# Editing an antibody Fv against a PadR family regulator

Target, a PadR family transcriptional regulator from Eubacteriales: MELKLEQQFKKGALEMVLLSLIARQRSYGYELISRLQREGGGLFQETKEGTLYPILYRLEDEGLIESELASDSGRRVKKYYQITDLGLSALTERKSFWQSYKKVIDRLLEDAL

Starting antibody Fv: VH: EVQLQQSGAELVKPGASVKLSCKASGYTYKYDATHWVKQRPGQGLEWIGLIIPYNEKAYYNEKFKTRATLTVDKSSSTAYMQLSSLTSEDSAVYYCARRPRFIPGRLLGVWGTGTTVTVSS VL: QIVLTQSPALMAASPGEKVTITCSVSSSINTYFLHWYQQKSETSPKPWIYGTSNLVSGVPIRFSGSGSGTSYSLTISSLEAEDAATYYCQQSGSLPYTFGGGTKLEIK

Structure prediction before any mutation:
């Protein structure tokens, strides 16, 4: 069972992480969940469709990602998400902010405990 | 499918400025950028930058950042690139390009025919 | 920024020969973001192969692409006269977008 504080931290980062995963390679919903679990080092193991899809909808409504129905080599049709140029711009800014934010927070937390 | 119509050839003097245009016709996806690419005669392709119509934000290759200005007029679906302080090194063909909708990987799938800029003394 | 190095810069081959052009990338990129363009004299570049291996509509099936990580190639299985052009690789994985220096392919 996760602590309430840990859930708040993950919630704040999850949108940026999803945008980054989609920017690296277009993906459909279950693939994104699998990628989060595989690459997240245990941190996002409990991320479910009920959490994921509202974020994807918001990202698409904001124009940061777009979706289309497609198949790979005639296989089953899936709804793929890919990043737009606006989304890549937003991701770049968020990554820059994160690096600055992390640096300041780490410095302020140094030797605090 | 979007088509890109570029402005005509320019003959300019060193030190002057030039403003090139790229008008999109057909379907235009407002969240995707217009990219600009330079090609000197007999040489390769060099990415200059992009501008996103939705928020009018531009990103530049650092090589061009001090002399190139990218703008957009959303009402006419036209992107612009202004180059200032021109030298002979700026004599080139300048292309605009956009990604085609629904082709993945951010391919520059649609190109204008190019605008030739000649800087002569 | 990511540097793309094409080899060879210039080559000539006879009709019917197999041609391979390589593109070396200074840091690993996802295969999804490596593309090829064909450019003939006095015309704009034409998209040719996207995402490493997917042919743009209308590109002859004698063309193929492959690669991963830092090493990519474009192959023409049986050269035809119309294939004489300059070929550029390009990456879209990070800004700034960068192009290879080009490979000019001539017919003997």
């Amino acid at each position: 069972m996760e602590l309430k504080l840990e859930q708040q931290f993950k919630k704040g980062a999850l949108e940026m992480v999803l945008l980054s995963l989609i920017a690296r390679q277009r993906s459909y919903g279950y693939e994104l969940i699998s990628r989060l679990q595989r690459e997240g080092g245990g941190l996002f193991q409990e991320t479910k469709e009920g959490t994921l899809y509202p974020i994807l909808y918001r990202l698409e409504d904001e124009g940061l990602i777009e979706s289309e129905l497609a198949s790979d080599s005639g296989r089953r049709v899936k709804k793929y998400y890919q990043i737009t140029d606006l989304g890549l711009s937003a991701l770049t800014e968020r990554k820059s902010f994160w690096q600055s934010y992390k640096k300041v927070i780490d410095r302020l937390l140094e030797d605090a405990l | 499918e979007v088509q890109l119509q570029q402005s005509g050839a320019e003959l300019v003097k060193p030190g002057a400025s030039v403003k090139l245009s790229c008008k999109a016709s057909g379907y235009t996806y407002k969240y995707d950028a217009t990219h600009w690419v330079k090609q000197r005669p007999g040489q390769g392709l060099e990415w200059i930058g992009l501008i996103i119509p939705y928020n009018e934000k531009a990103y530049y290759n650092e090589k061009f950042k001090t002399r190139a200005t990218l703008t957009v007029d959303k009402s006419s679906s036209t992107a612009y690139m202004q180059l200032s302080s021109l030298t002979s090194e700026d004599s080139a063909v300048y292309y605009c390009a956009r990604r085609p909708r629904f082709i993945p990987g951010r391919l520059l799938g649609v190109w204008g025919t190019g605008t030739t800029v000649t800087v002569s003394s | 920024q990511i540097v793309l190095t094409q080899s060879p810069a210039l080559m000539a081959a006879s009709p019917g020969e197999k041609v391979t052009i390589t593109c070396s990338v200074s840091s690993s990129i996802n295969t999804y973001f490596l593309h090829w363009y064909q450019q003939k004299s006095e015309t704009s570049p034409k998209p040719w192969i996207y995402g490493t291996s997917n042919l743009v509509s209308g590109v002859p099936i004698r063309f193929s692409g492959s690669g991963s990580g830092t090493s990519y190639s474009l192959t023409i299985s049986s050269l035809e006269a119309e294939d004489a052009a300059t070929y550029y690789c390009q990456q879209s994985g990070s800004l700034p977008y960068t192009f290879g220096g080009g490979t000019k392919l001539e017919i003997k």

The site is largely acidic. It covers helical residues Ala23, Arg24, Glu60 to Glu62 and most of Asp85 to Glu93, strand residues Ile65 to Glu68, Gln82 and Ile83, and nearby loops. Numbering is sequential along each chain, and residues without a chain label belong to the target.

All structures and binding outcomes here are computed, and none is measured. Each round is compared with the template, the best design so far, which stays in place unless a variant replaces it.

## Round 1: heavy-chain Y31H/Y59E

With Y31H/Y59E, predicted affinity is essentially unchanged. In CDR-H1, heavy-chain His31 keeps the tyrosine's contacts with Gly63 and Leu86, including a main-chain hydrogen bond to Leu86, but loses Thr84. In CDR-H2, heavy-chain Glu59 gives up hydrogen bonding to Ser89. Light-chain Leu95 gains contact with Leu88, perhaps compensating.

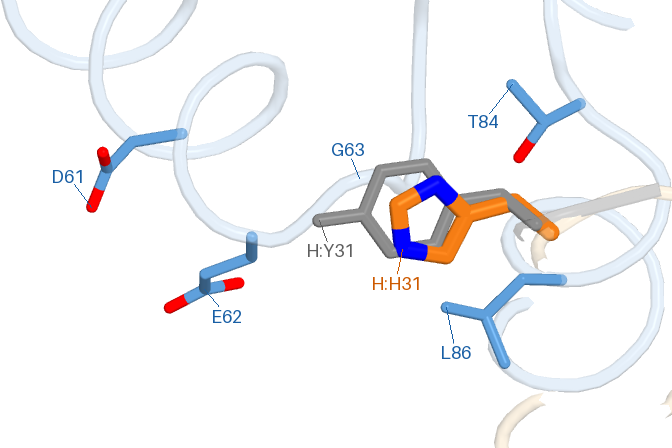
Heavy-chain Y31H near Gly63, Thr84 and Leu86, with the old side chain gray, the new one orange and target residues blue. Only one of the repeated predictions is pictured each time, with dashes for its possible hydrogen bonds; a bond that most other predictions lack is treated as absent in the text.

## Round 2: heavy-chain Y31D/Y54D

The Y31D/Y54D variant is expected to be a much weaker binder. Both tyrosines lie against Leu86 in the template, and the variant cannot be placed reliably. Short carboxylates may be a poor match for a leucine surrounded by acidic residues.

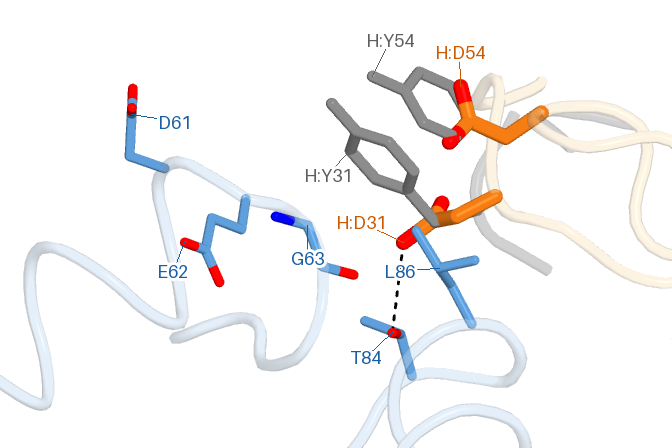
Heavy-chain Y31D/Y54D, shown with Asp61, Glu62, Gly63, Thr84 and Leu86.

## Round 3: heavy-chain Y31G/Y54E

Y31G/Y54E is predicted to bind better and becomes the template. Heavy-chain Gly31 bonds main chain to main chain with Asp85 as well as Leu86, while heavy-chain Glu54 still touches Leu86. Heavy-chain Tyr29 and Lys30 gain hydrogen bonds to the backbones of Ile65 and Asp61, respectively, and heavy-chain Asp32 loses direct contact with Asp85. Glycine may let CDR-H1 settle differently, though its effect is not isolated.

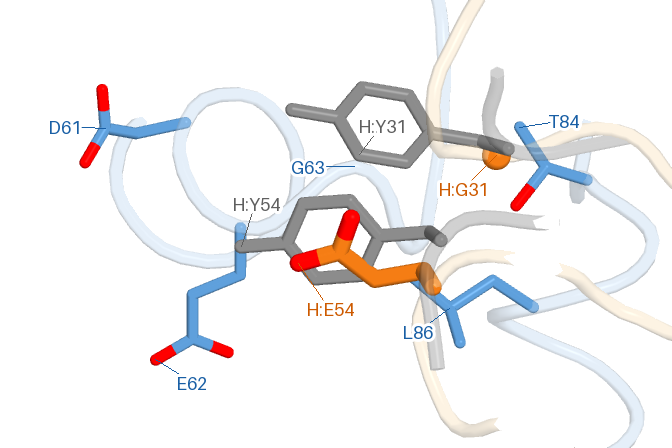
Heavy-chain Y31G/Y54E, shown with Asp61, Glu62, Gly63, Thr84 and Leu86.

## Round 4: heavy-chain Y29L/light-chain Y32V

Predicted affinity falls sharply with Y29L/Y32V, and no dependable pose emerges. In the template, heavy-chain Tyr29 rests on Glu66 and Thr84 and bonds to the Ile65 backbone, while light-chain Tyr32, in CDR-L1, covers Gln25 and Arg26. The aliphatic replacements offer neither a ring nor a hydroxyl.

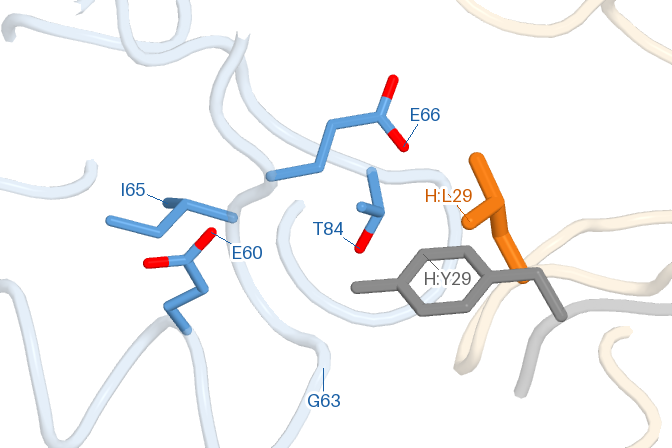
Heavy-chain Y29L near Ile65, Glu66 and Thr84, with the variant laid onto the template's pose.

## Round 5: heavy-chain Y29M/Y59S

Y29M/Y59S is predicted to bind much worse, and its position on the target is uncertain. Methionine cannot reproduce the hydroxyl bond to Ile65. Serine keeps a hydroxyl but is probably too short to meet Ser89 as heavy-chain Tyr59 does.

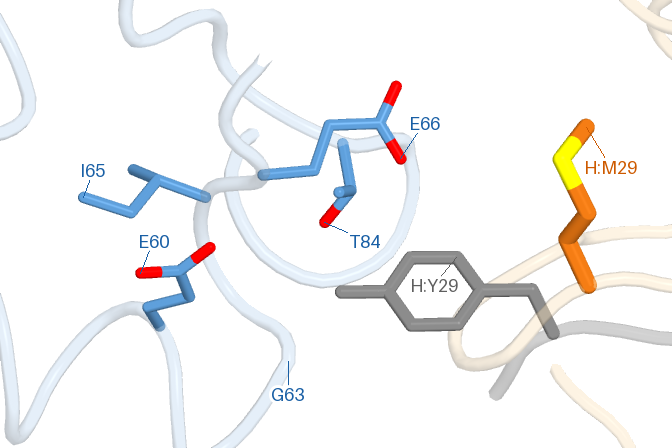
Heavy-chain Y29M near Ile65, Glu66 and Thr84.

## Round 6: heavy-chain F102L/R106Y

F102L/R106Y leaves predicted affinity about level. In CDR-H3, heavy-chain Leu102 keeps the phenylalanine's contacts with Ser67 and Glu68 and its main-chain bond to Glu66. Heavy-chain Tyr106, like the arginine, bonds to the Ala23 backbone and touches Leu88, and it adds packing against Ala23 and Ile83. Heavy-chain Ala33 and Ile52 lose interactions with Asp85, possibly cancelling any gain.

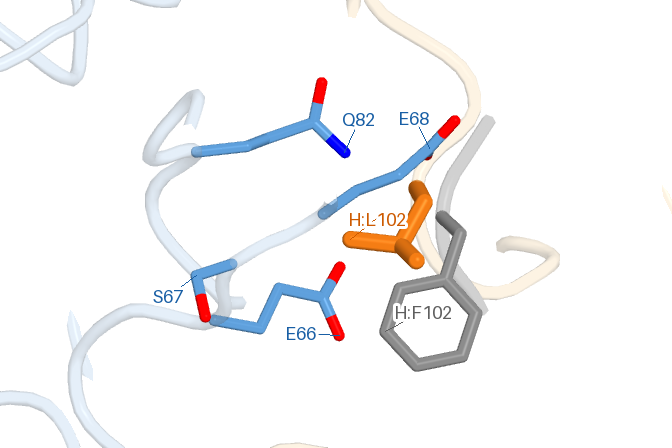
Heavy-chain F102L beside Glu66, Ser67 and Glu68.

## Round 7: heavy-chain G31L/light-chain N30T

G31L/N30T gives a large drop in predicted affinity, with no trustworthy pose. Light-chain Asn30 only grazes Arg24 and Gln25, so suspicion falls on the loss of heavy-chain Gly31. Leucine may disturb the main-chain bonds to Asp85 and Leu86, though size alone is no explanation, since tyrosine and histidine fit here.

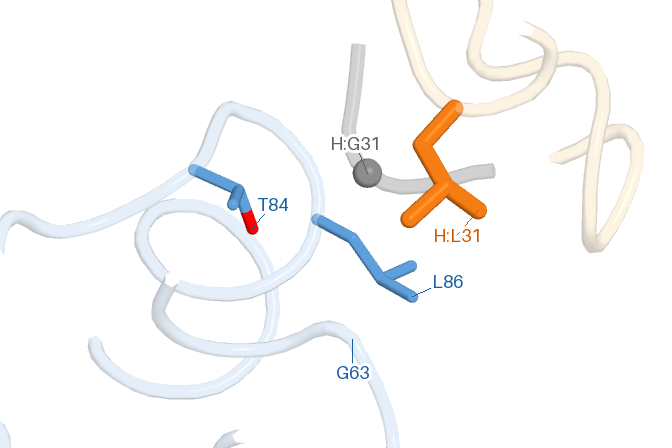
Heavy-chain G31L near Gly63, Thr84 and Leu86.

## Round 8: heavy-chain N55D/F102R

N55D/F102R is expected to be a far weaker binder and has no well-defined pose. Heavy-chain Asn55 touches Leu86 and bonds to Ser89, and aspartate would bring a charge to that spot. Arginine might seem suited to Glu66 and Glu68, but heavy-chain Arg99 and Arg101 are already nearby, and it may pack less well than phenylalanine.

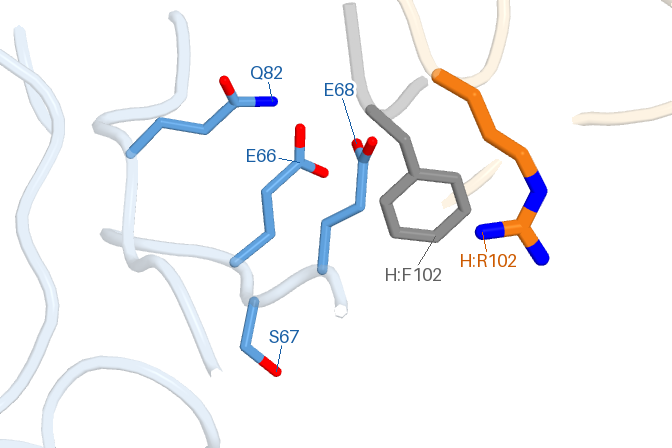
Heavy-chain F102R beside Glu66, Ser67 and Glu68.

## Round 9: heavy-chain Y59R/R99P

With Y59R/R99P, predicted affinity falls steeply and the binding geometry is unresolved. Proline cannot make the salt bridge that heavy-chain Arg99 forms with Glu66, and it may also distort CDR-H3. Losing the ring of heavy-chain Tyr59 from Ser89 could add to the cost.

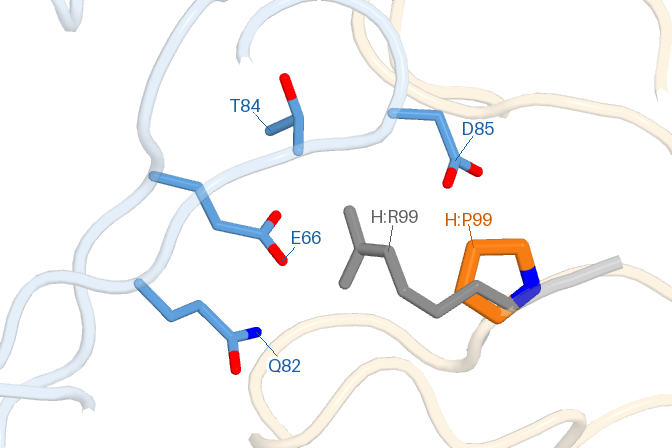
Heavy-chain R99P near Glu66, Gln82, Thr84 and Asp85.

## Round 10: heavy-chain Y29K/light-chain Y32V

Y29K/Y32V is predicted to bind far worse, again without a reliable pose. A lysine near Glu66 evidently does not make up for losing the tyrosine contacts with Ile65, Thr84, Gln25 and Arg26. Round 4 shares light-chain Y32V, so that edit could account for both results.

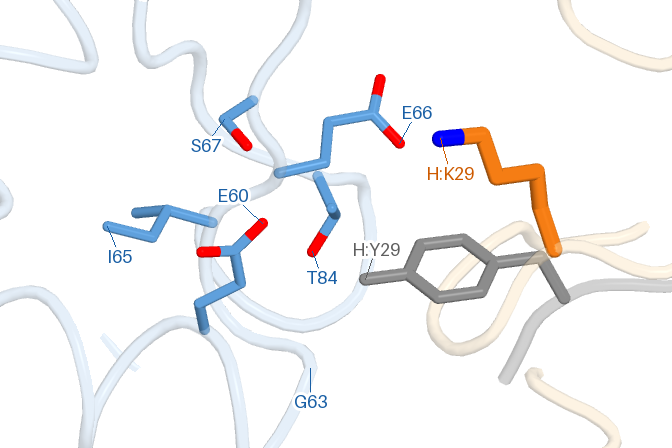
Heavy-chain Y29K near Glu60, Ile65, Glu66 and Thr84.

## Round 11: heavy-chain Y29D/F102V

Y29D/F102V is expected to be a weaker binder. Heavy-chain Asp29 loses the tyrosine's contacts and sits close to the like-charged Glu66. Heavy-chain Val102 only brushes Glu68, suggesting that it lacks the reach of phenylalanine or leucine. New bonds from heavy-chain Tyr59 to the Ser89 backbone and from light-chain Asn30 to Gln25 apparently do not compensate.

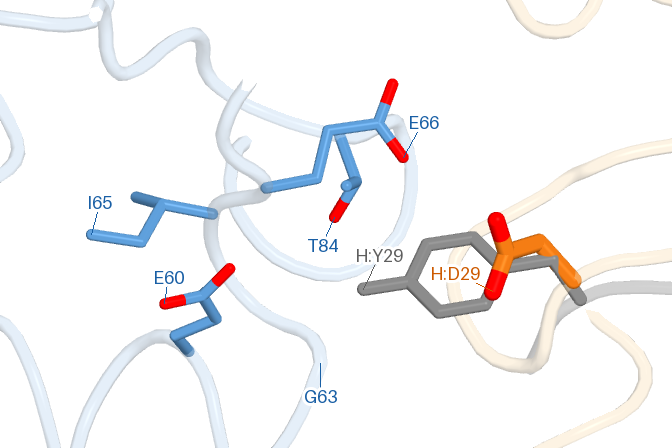
Heavy-chain Y29D near Ile65, Glu66 and Thr84.

## Round 12: heavy-chain N55F/P104I

Predicted affinity rises with N55F/P104I, and both edits enter the template. Heavy-chain Phe55 gives up the bond to Ser89 but offers Leu86 a nonpolar ring, as heavy-chain Glu54 loses contact there. Heavy-chain Ile104 makes no lasting contact, whereas the proline touched Arg26. Elsewhere, heavy-chain His35 meets Asp85, and heavy-chain Tyr59 extends to Thr92 and Glu93. The gain may reflect better packing along this helix, a freer CDR-H3, or both.

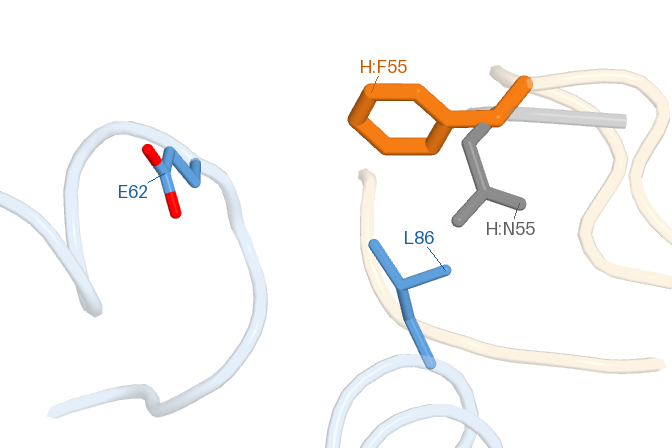
Heavy-chain N55F near Glu62 and Leu86, with the old binder laid onto the new pose.

## Round 13: heavy-chain Y59P/I103F

Y59P/I103F is predicted to bind much worse. Heavy-chain Pro59 retains Ser89 but loses Thr92 and Glu93, and heavy-chain Phe103 skims Gln82 just as the isoleucine does. Heavy-chain Tyr29 comes away from Ile65 and Thr84. Proline may upset the CDR-H2 strand and shift the fit, outweighing new bonds to Asp85 from heavy-chain Arg99 and light-chain Tyr97.

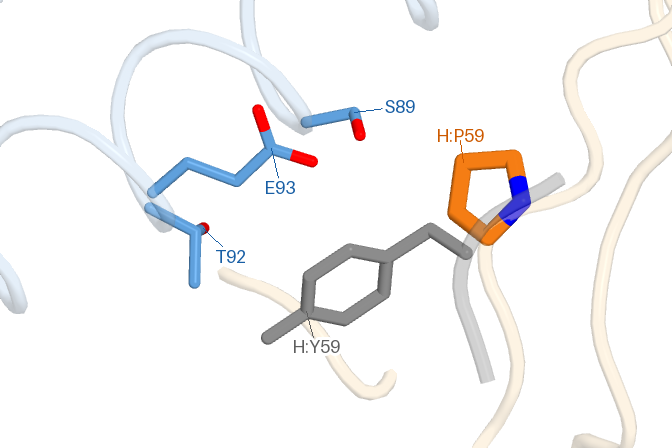
Heavy-chain Y59P beside Ser89, Thr92 and Glu93.

## Round 14: heavy-chain I52F/I103N

Predicted affinity drops substantially with I52F/I103N. Heavy-chain Phe52 spreads from Leu86 to Asp85 and Ser89, and the main chain of heavy-chain Asn103 bonds to Gln82. However, heavy-chain His35 loses Asp85 and heavy-chain Tyr59 loses Glu93. The larger ring may crowd the helix, but the contacts do not explain so large a fall.

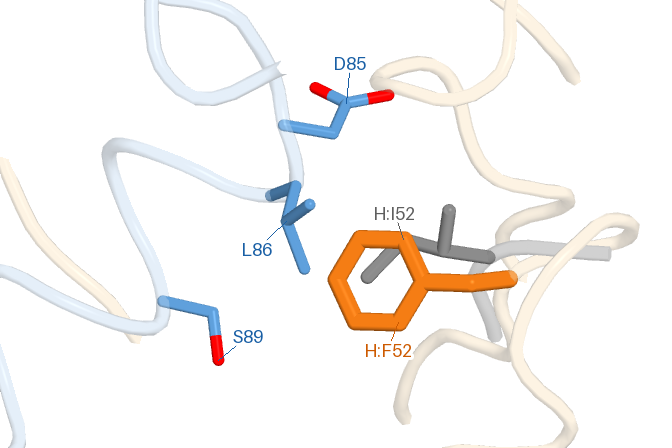
Heavy-chain I52F against Asp85, Leu86 and Ser89.

## Round 15: heavy-chain I103T/light-chain Y97V

I103T/Y97V is predicted to bind about as well as the template. Heavy-chain Thr103 gains a main-chain bond to Gln82, while light-chain Val97, in CDR-L3, loses the tyrosine's contact with Leu88. Heavy-chain Phe102 regains its main-chain bond to Glu66, but heavy-chain Arg99 and Arg106 lose bonds to the target backbone. These changes seem to balance.

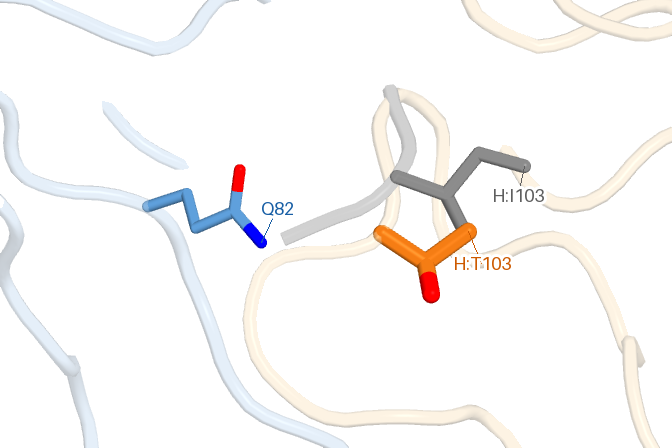
Heavy-chain I103T beside Gln82.

## Round 16: heavy-chain F102V/light-chain Y32E

F102V/Y32E is expected to be a much weaker binder. Heavy-chain Val102 again loses Glu66 and Ser67 and scarcely reaches Glu68. Light-chain Glu32 trades the tyrosine's packing against Gln25 for glancing contact, with no salt bridge to Arg26. Heavy-chain Tyr29 also loses Ile65, Glu66 and Thr84, suggesting a wider loosening along the strand.

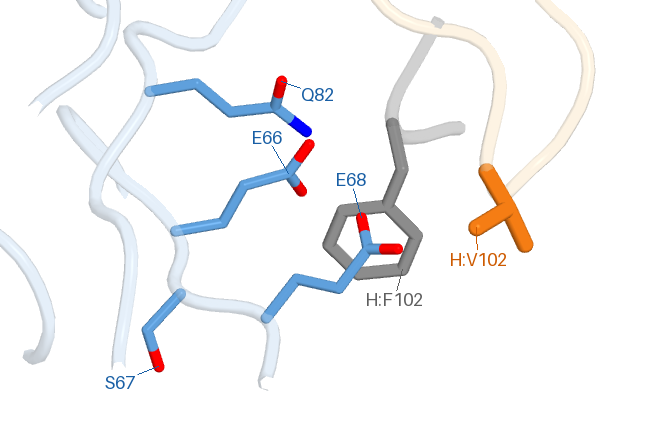
Heavy-chain F102V beside Glu66, Ser67 and Glu68.

## Round 17: light-chain N30Y/Y32Q

N30Y/Y32Q is predicted to bind better and becomes the template. Light-chain Asn30 had bonded to the Arg24 backbone. Light-chain Gln32 now does so, in place of the old ring's packing against Gln25, while light-chain Tyr30 lies against Arg24 and hydrogen-bonds to it. The pair thus engages both backbone and side chain, a plausible source of the gain. The main chain of heavy-chain Ile103 also bonds to Gln82.

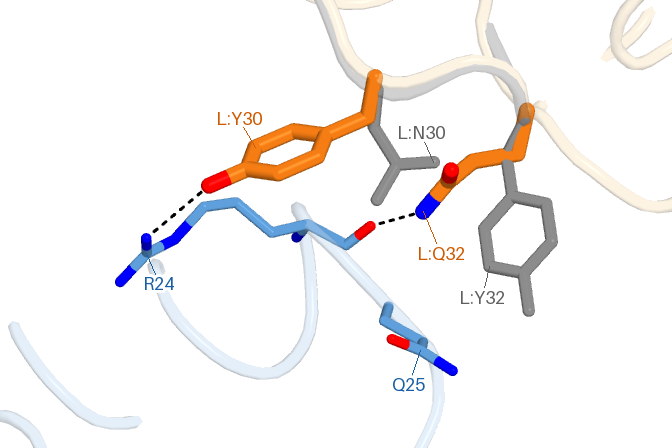
Light-chain N30Y/Y32Q beside Arg24 and Gln25.

## The resulting design

The best design carries heavy-chain Y31G/Y54E/N55F/P104I and light-chain N30Y/Y32Q. It is predicted to bind far better than the starting Fv, with a well-defined modelled interface.

Its sequence: VH: EVQLQQSGAELVKPGASVKLSCKASGYTYKGDATHWVKQRPGQGLEWIGLIIPEFEKAYYNEKFKTRATLTVDKSSSTAYMQLSSLTSEDSAVYYCARRPRFIIGRLLGVWGTGTTVTVSS VL: QIVLTQSPALMAASPGEKVTITCSVSSSIYTQFLHWYQQKSETSPKPWIYGTSNLVSGVPIRFSGSGSGTSYSLTISSLEAEDAATYYCQQSGSLPYTFGGGTKLEIK

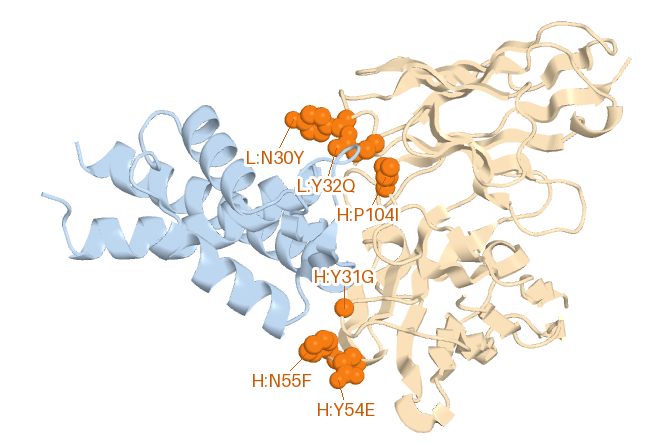
The whole final complex, with the target pale blue, the binder pale orange and side chains that differ from the start as orange spheres.

## What the predictions favor

Because edits come in pairs, preferences at single positions remain inferences. At the start of the Asp85 helix, the predictions favor main-chain bonding through heavy-chain Gly31 and Ala33, heavy-chain His35 beside Asp85, and nonpolar heavy-chain Ile52 and Phe55 over Leu86. Further along, heavy-chain Tyr59 covers Ser89, Thr92 and Glu93, and heavy-chain Lys57 pairs with Glu93.

At the acidic strand, they favor heavy-chain Arg99 and Arg101 for salt bridges with Glu66, tyrosine at heavy-chain 29, and phenylalanine or leucine at heavy-chain 102. Arginine or tyrosine at heavy-chain 106 can bridge Ala23 and Leu88. Arg24 is best met by an aromatic ring and a neutral hydrogen-bonding partner, as in light-chain Tyr30 and Gln32.

On the heavy chain, the predictions argue against replacing Tyr29, aspartate or leucine at 31, phenylalanine at 52, aspartate at 54 or 55, serine, arginine or proline at 59, proline at 99, and valine or arginine at 102. At light-chain 32, they argue against valine and glutamate. Throughout, they favor side chains that preserve their neighbors' fit, since added contacts or an opposite charge alone do not ensure higher predicted affinity.